A phenylalanine on a loop, just past a strand bearing a tryptophan, is the landmark of this site on the VRR-NUC domain-containing protein from Erysipelotrichaceae. The binder was an 84-residue helical minibinder. All structures and outcomes here were computed, and nothing was measured in a lab.

Target sequence: MIENQVENYLIKKVSALGGKAWKFVSPGNAGVPDRLITYNSKAFFVEVKRPGGKPRALQKATVAQIRATGMKVYCISTKAQVDELTNLMRSGIIPEERHFDRI

Starting binder: MPKYLRRFFRQAEEIVEFFAKQKGLKIDAKEVIEEARREWERWARRNGRPILPLYSKKDQDGKFIQAMKILATAVRIVLEAKPQ

The two are predicted to dock like this:
Amino acid sequence: MIENQVENYLIKKVSALGGKAWKFVSPGNAGVPDRLITYNSKAFFVEVKRPGGKPRALQKATVAQIRATGMKVYCISTKAQVDELTNLMRSGIIPEERHFDRI
Amino acid sequence: MPKYLRRFFRQAEEIVEFFAKQKGLKIDAKEVIEEARREWERWARRNGRPILPLYSKKDQDGKFIQAMKILATAVRIVLEAKPQ
């Protein structure tokens, strides 16, 4: 419910920039990030998360494997973080993952 | 290949085509994804990571994670590609 509000806000803000938040339909408990964000020849994954959701170990391992390919995976949980991320996107800045929530 | 993976890889092609269009590249998205699969598999072998046969019915979660890593590799390949 609250996660839906943050995710919907992310989609809206990315779309307003002219980007796209691609959704992936997972078959089960894969622990993959919710979205791939594309904008201005850049791409990164975003997980909209609250503690206490899916198993931490599986999700941490999955994210680490995705990061090993060279792709950033950001974890966010608030509208303020969406604003910060989209402002950095607009400015052409690619922040380190630790700028947002840890995963 | 199971339906959820076919849907995923169709979406992966759309994403690759999106970047190719933005960068003015003439590319075959299917070939970029195949190149990404080979590159990811080489990395997996070097690092002792399992490579799951995507056509198999087993390990639905593991296959989806593998497909996602292939997509991530494909996106990096197209973003690093130089215009002709």

At the start, binder helix 1 lay across target Trp22 and that phenylalanine, Phe24. Binder helix 3 met the target's Phe24–Val32 loop and the helix carrying Thr62 and Gln65. Each round was compared with the incumbent, the best design up to that point.

## Round 1: I65A and L79A

Carrying I65A and L79A, the binder was predicted to attach more firmly. On helix 3, Ile65 had packed against target Ala30 and Thr62, and Leu79 against target Ser41 and Lys42. Ala65 made no lasting contact, and Ala79 only grazed Ser41. The binder shifted, and its Gln11 moved a hydrogen bond from the backbone of target Lys23 to that of Val25. Less bulk may have allowed a better seating, though neither swap was tested alone. Both were kept.

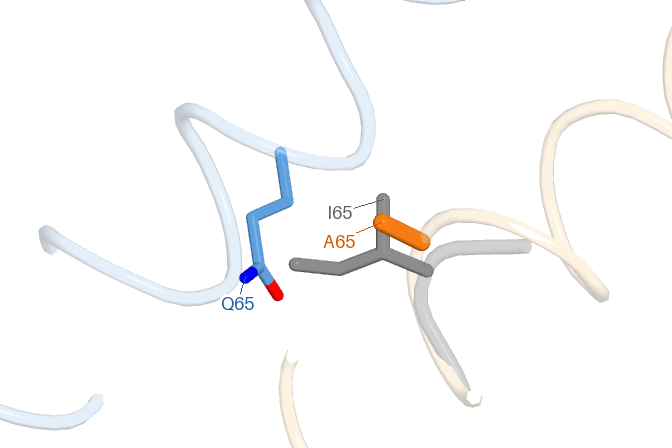
I65A near target Gln65, with the old binder laid onto the new pose, the old side chain gray, the new one orange and the target blue. Throughout, dashed lines are the polar contacts of just the one model drawn; some don't hold up in repeat predictions, and the text doesn't count them.

## Round 2: D61E

With D61E in place, the binder appeared to roughly match the incumbent in predicted binding. Asp61, on helix 3, had only brushed target Asn29 and Gln65, and Glu61 brushed Gln65. Keeping the charge at such a loose contact probably changed little. Asp61 stayed.

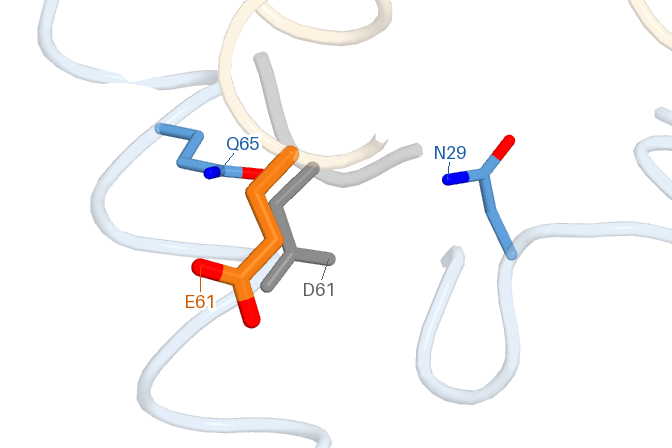
D61E beside target Asn29 and Gln65.

## Round 3: E14I and A72G

Predicted binding under E14I and A72G was severely impaired. Binder Glu14 had rested on target Trp22, and binder Ala72 on target Met71. The variant could not be placed reliably, so its contacts were unknown. Glycine removes a packing methyl group and tends to destabilize helices, while isoleucine is branched and uncharged. Either could have hurt, and both were dropped.

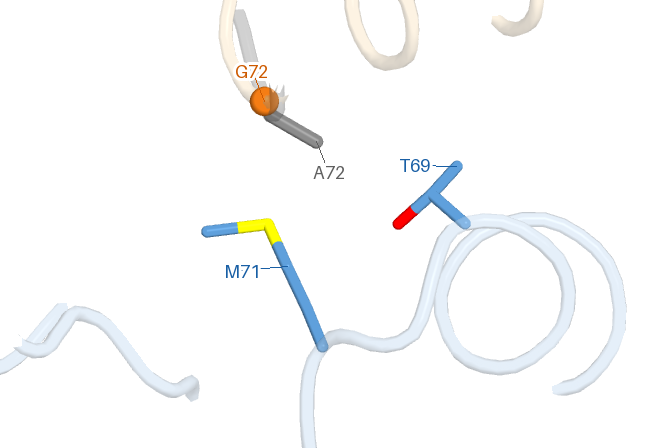
A72G near target Thr69 and Met71, with the variant laid onto the earlier pose.

## Round 4: Q60P and K63L

Q60P with K63L gave a large loss in predicted affinity. On helix 3, Gln60 had skimmed target Gly28 and Asn29, whereas Pro60 held no contact. Neither lysine nor leucine at binder position 63 engaged the target consistently. The contacts did not explain so large a drop, and the incumbent stood.

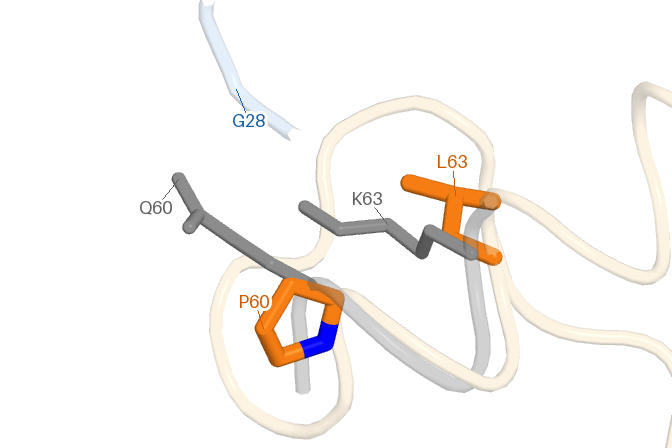
Q60P and K63L near target Gly28.

## Round 5: F19L and Q22I

Computed binding with F19L and Q22I worsened. On helix 1, Phe19 had covered target Thr38, Ser41 and Lys42, and Leu19 kept the first two. Binder Gln22 had hydrogen-bonded to the backbone of target Gly18. Ile22, whose side chain cannot form such a bond, leaned on target Asn40 instead. The pair was set aside.

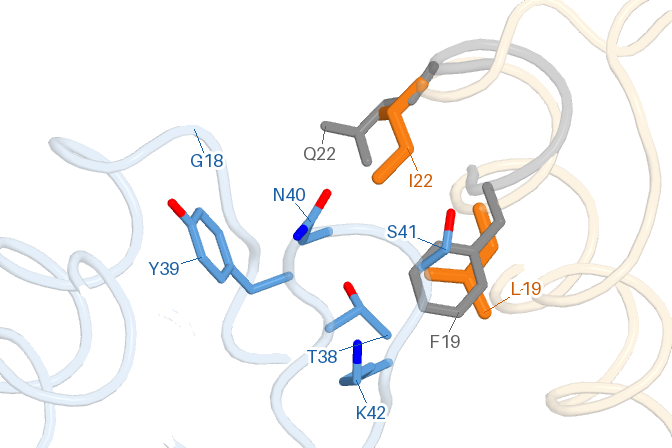
F19L and Q22I with target Gly18, Thr38, Asn40, Ser41 and Lys42.

## Round 6: F8R and Q11R

The F8R and Q11R variant was modelled as a far weaker binder than the incumbent. Phe8 and Gln11, on helix 1, had both pressed against target Phe24, with Gln11 also bonding to the target's Val25 backbone. No trustworthy pose emerged with the arginines. Two long, charged side chains were plausibly poor cover for that nonpolar ring, and neither was kept.

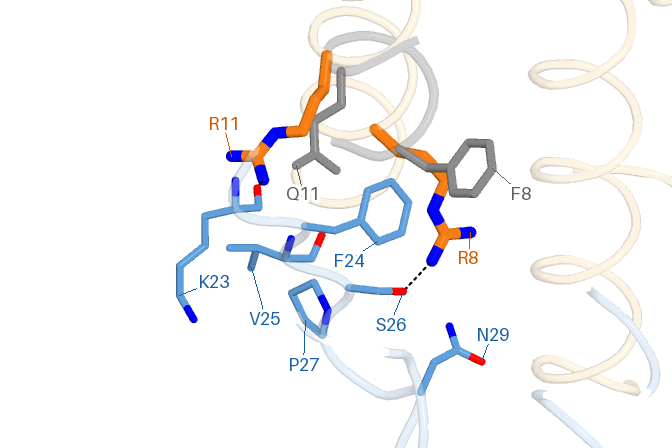
F8R and Q11R by target Lys23, Phe24, Val25 and Pro27.

## Round 7: F19L

Carrying F19L alone, the binder was expected to hold the target more firmly. Leu19 again kept target Thr38 and Ser41 and let go of Lys42. Nearby, binder Ile15 gained target Phe24, and binder Gln22 bonded to the backbone of target Asn40. The smaller hydrophobic side chain may have let helix 1 settle better. F19L was carried forward, and the result pointed to Q22I as the liability in round 5.

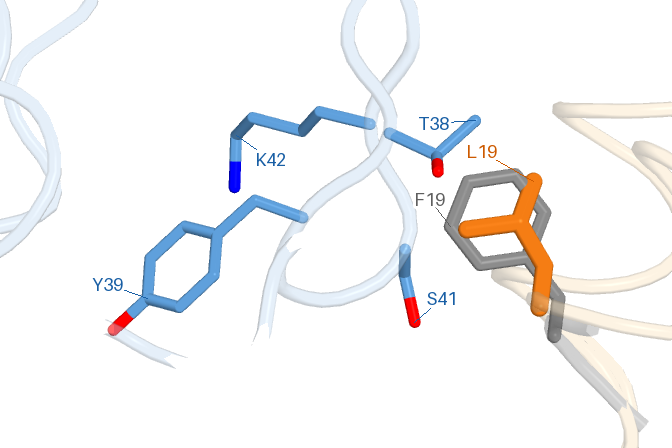
F19L against target Thr38, Tyr39, Ser41 and Lys42.

## Round 8: R7E and F18Y

With R7E and F18Y in place, the binder was predicted to fall far short of the incumbent. On helix 1, Arg7 had lain along target Val25 and Pro27, while Glu7 found no regular partner. Tyr18 retained Phe18's contacts with target Lys20, Trp22 and Thr38 but lost Gly19. Binder Gln22 also lost its bond to Asn40. The charge reversal was the more drastic chemistry, though the pairing left the cause open. Both were dropped.

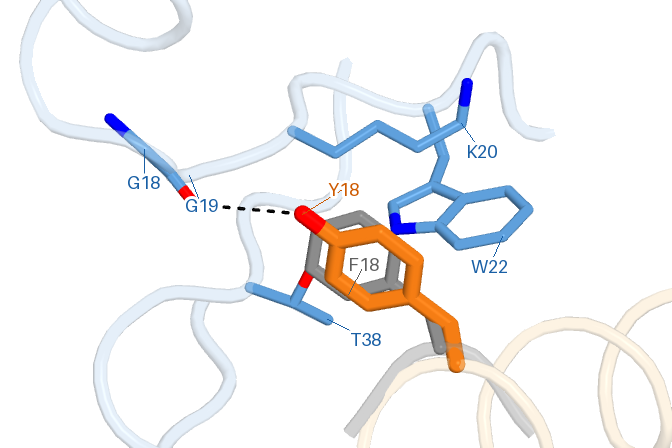
F18Y among target Gly19, Lys20, Trp22 and Thr38.

## Round 9: F64Y and K69M

Modelled binding under F64Y and K69M was roughly preserved. On helix 3, Phe64 had touched target Asn29, Val32, Thr62 and Ile66. In a shifted pose, Tyr64 lay on target Ser26, Pro27, Ala30 and Val32 and bonded to the Val25 backbone. Binder Met69 met target Gln65, giving up the lysine's bond to the backbone of target Thr69. Gains and losses may have cancelled, and the incumbent remained.

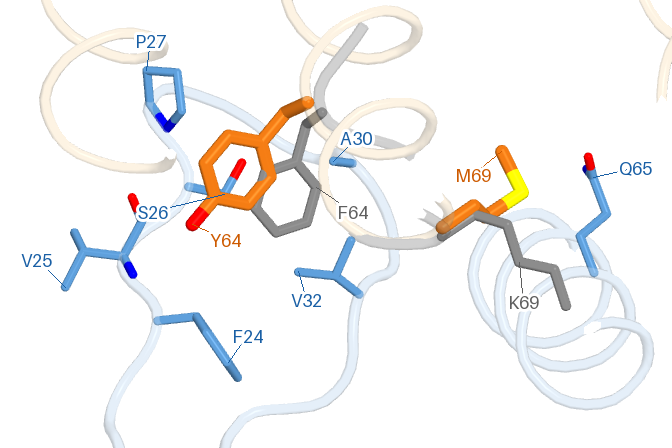
F64Y and K69M with target Val25, Pro27, Val32 and Gln65, the old binder laid onto the new pose.

## Round 10: K69V and A79L

K69V with A79L brought a gain in predicted affinity. Binder Val69 packed against target Gln65 in place of the lysine's bond to target Thr69. Where Ala79 had grazed target Ser41, the restored leucine reached Lys42, Ala43 and Met71, a patch with nonpolar surface to cover. The pose moved, and binder Gln11 and Gln22 bonded to the backbones of target Lys23 and Ser41, respectively. Hydrophobic packing likely helped, though the credit could not be divided. Both swaps were kept.

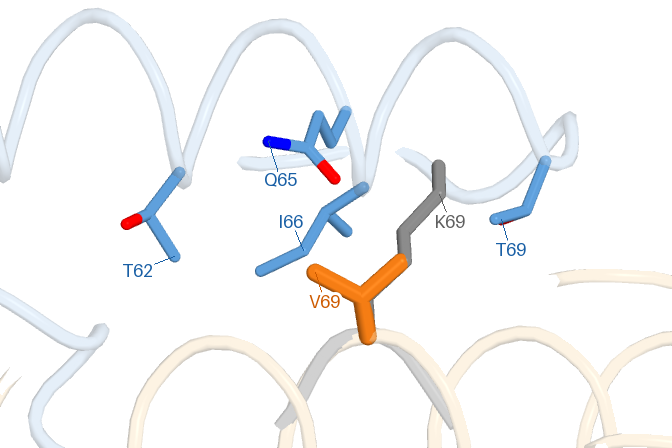
K69V beside target Thr62, Gln65, Ile66 and Thr69, with the old binder laid onto the new pose.

## Round 11: F18Y and Q60P

Predicted binding with F18Y and Q60P held about level. Binder Tyr18 added target Lys20 and Thr38 to the existing Trp22 contact. Binder Pro60 stayed on target Pro27 without the glutamine's backbone hydrogen bond. Neither was adopted. Their tolerance here cast suspicion on K63L in round 4 and R7E in round 8, although the incumbent had since changed.

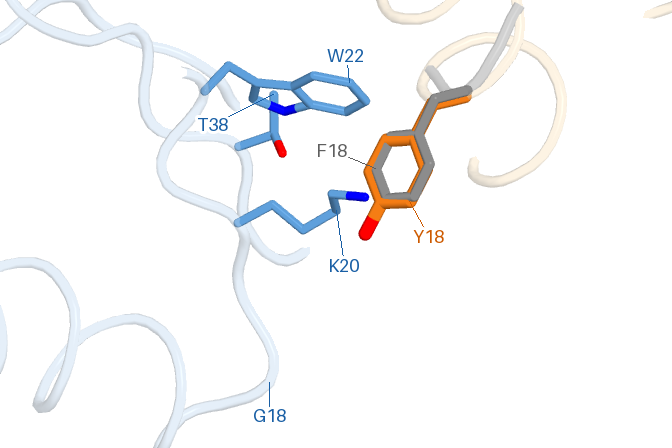
F18Y with target Gly18, Lys20, Trp22 and Thr38.

## Round 12: W43Y and A65V

The W43Y and A65V variant was computed to be a weaker binder than the incumbent. On helix 2, Trp43 had packed against target Gln65, while Tyr43 only skimmed target Ala68. Binder Trp40 also lost its hydrogen bond to Gln65. Binder Val65 added target Ala30 to the alanine's Thr62 contact. The smaller ring, crowding by valine, or both could have been responsible. Neither swap was kept.

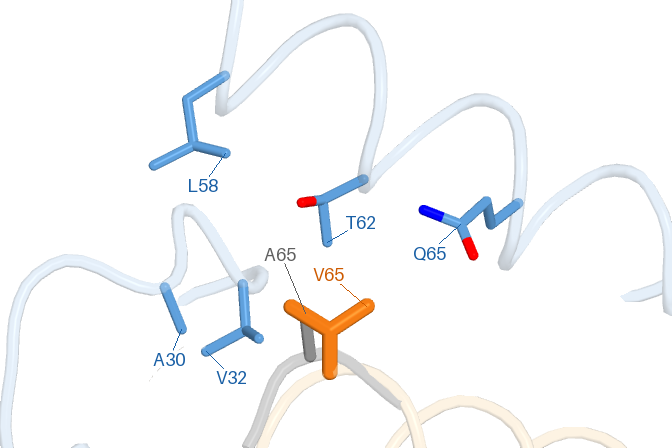
A65V facing target Ala30, Val32, Leu58, Thr62 and Gln65.

## Round 13: D61E

Carrying D61E, this later binder was predicted to attach about as firmly as the incumbent. Unlike in round 2, binder Asp61 sat against target Asn29 and Ala30 and bonded to the Asn29 backbone. Glu61 did the same, suggesting that the loop could accommodate either length of acid. Asp61 stayed.

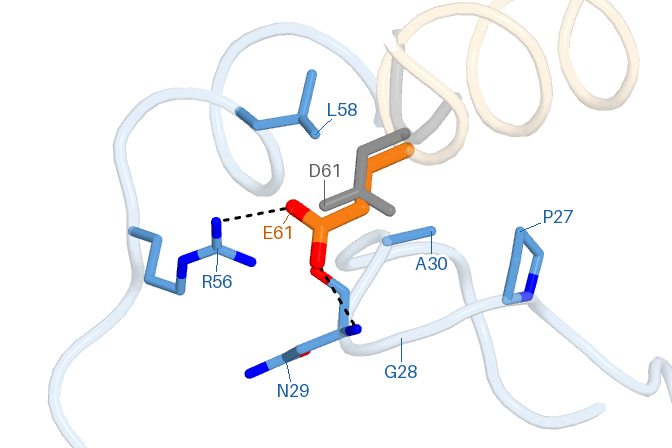
D61E at target Pro27, Gly28, Asn29 and Ala30.

## Round 14: Y4S and D61Y

With Y4S and D61Y in place, the binder underperformed the incumbent in the prediction. Tyr4, on helix 1, had rested on target Pro27, and the short Ser4 lost that contact. Binder Tyr61 touched target Pro27, Asn29 and Ala30 but lacked the aspartate's hydrogen bond. Aromatic rings pair well with proline, and acids with backbone amides, so either loss could have mattered. Both swaps were dropped.

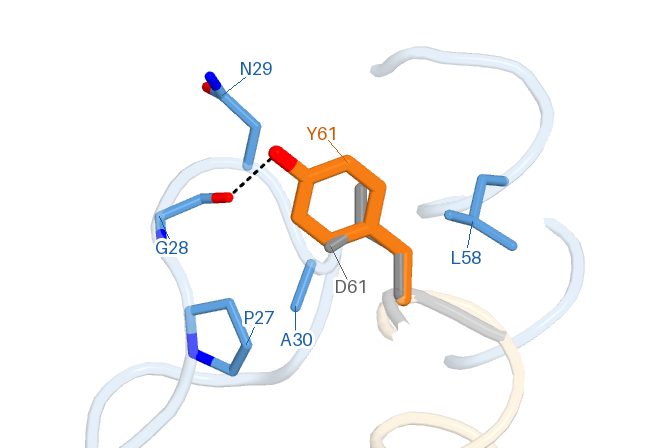
D61Y near target Pro27, Asn29, Ala30 and Leu58.

## Round 15: R76W

Expected binding under R76W was essentially preserved. Arg76, on helix 3, had bonded to the backbone of target Thr69 and lain against Met71. Trp76 did both and added packing with target Thr69 and Gly70. Each side chain combines a hydrogen-bond donor with nonpolar surface, which may explain the tie. Arg76 was retained.

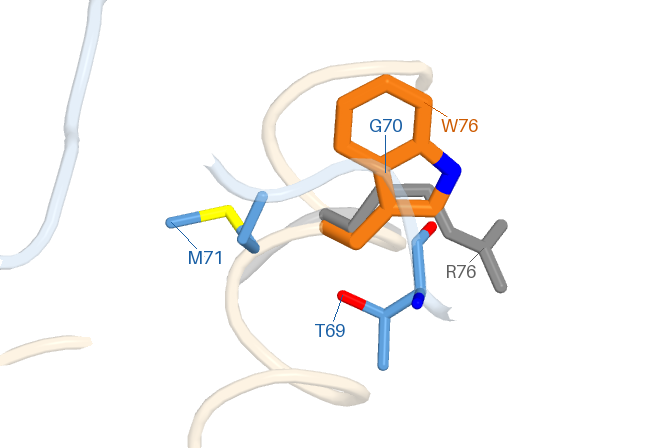
R76W against target Thr69, Gly70 and Met71.

## Round 16: F64Y

F64Y alone left predicted affinity near parity. Binder Tyr64 kept the phenylalanine's contacts with target Ser26, Pro27, Ala30 and Val32, and added packing and a backbone hydrogen bond at Val25. Meanwhile, binder Arg7 left Val25 and binder Gln60 lost its bond to Pro27. Those losses, or the cost of stripping water from the hydroxyl, may have offset the gain. Phe64 stayed.

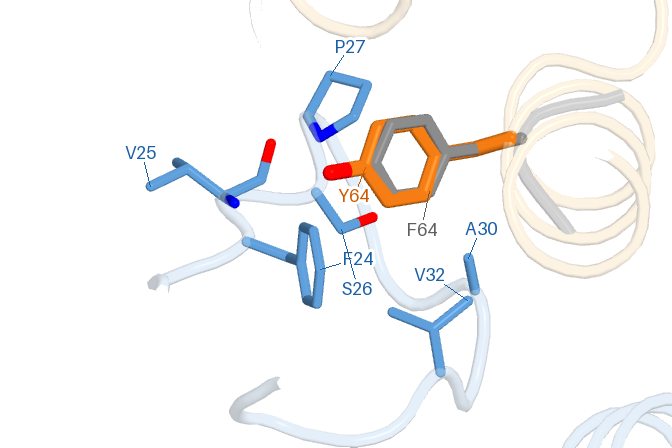
F64Y with target Phe24, Val25, Ser26, Pro27, Ala30 and Val32.

## Round 17: L79W

Modelled binding with L79W worsened. Binder Leu79 had fitted against target Lys42, Ala43 and Met71. Trp79 kept only Met71 of these and reached target Ile94, while binder Arg76 lost its own Met71 contact. The indole was probably too large for the leucine's niche, and the swap was dropped.

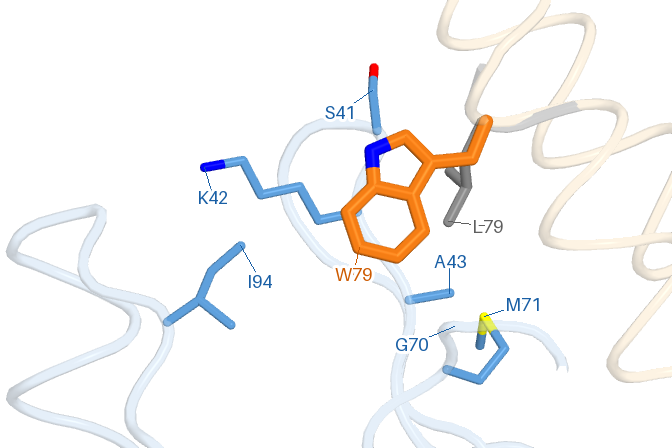
L79W among target Lys42, Ala43, Met71 and Ile94.

## The best design and what the target favored

The round 10 design finished best, with predicted binding far better than the start. It differed from the start by F19L, I65A and K69V, since position 79 had returned to leucine.

Final binder: MPKYLRRFFRQAEEIVEFLAKQKGLKIDAKEVIEEARREWERWARRNGRPILPLYSKKDQDGKFAQAMVILATAVRIVLEAKPQ

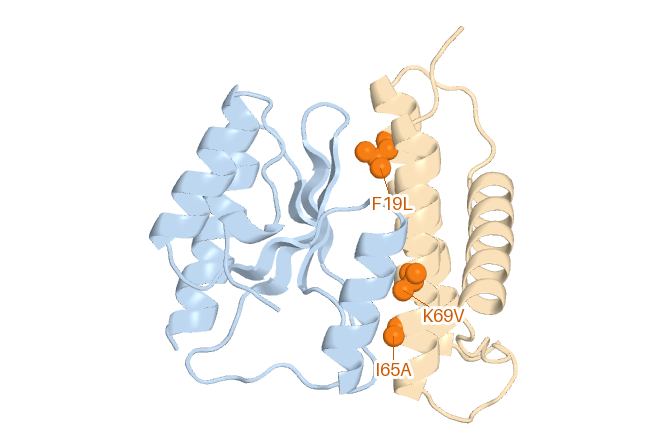
The final complex, with the target pale blue, the binder pale orange and the side chains that differ from the start as orange spheres.

The predictions favored a largely nonpolar surround for target Phe24, supplied by binder Phe8, Ile15, Met68 and Leu71, along with an aromatic ring at binder position 18 against target Trp22. Around that core, binder Gln11, Gln22 and an acid at 61 hydrogen-bonded to the target's backbone, while binder Trp40 and Trp43 engaged target Gln65. Several of these roles rested on modelled contacts rather than isolated swaps.

Moderate size was favored on the binder's packing face. Leucine beat phenylalanine at 19 and tryptophan at 79, and Ala65 and Val69 each arrived in a winning pair. Position 64 accepted phenylalanine or tyrosine, and 76 arginine or tryptophan, with no clear reward for the added contacts.

The predictions argued most directly against large aromatics at binder positions 19 and 79 and isoleucine at 22. On the weaker evidence of paired swaps, they also disfavored arginines at 8 and 11, glutamate at 7, leucine at 63, and the combinations E14I with A72G, W43Y with A65V, and Y4S with D61Y.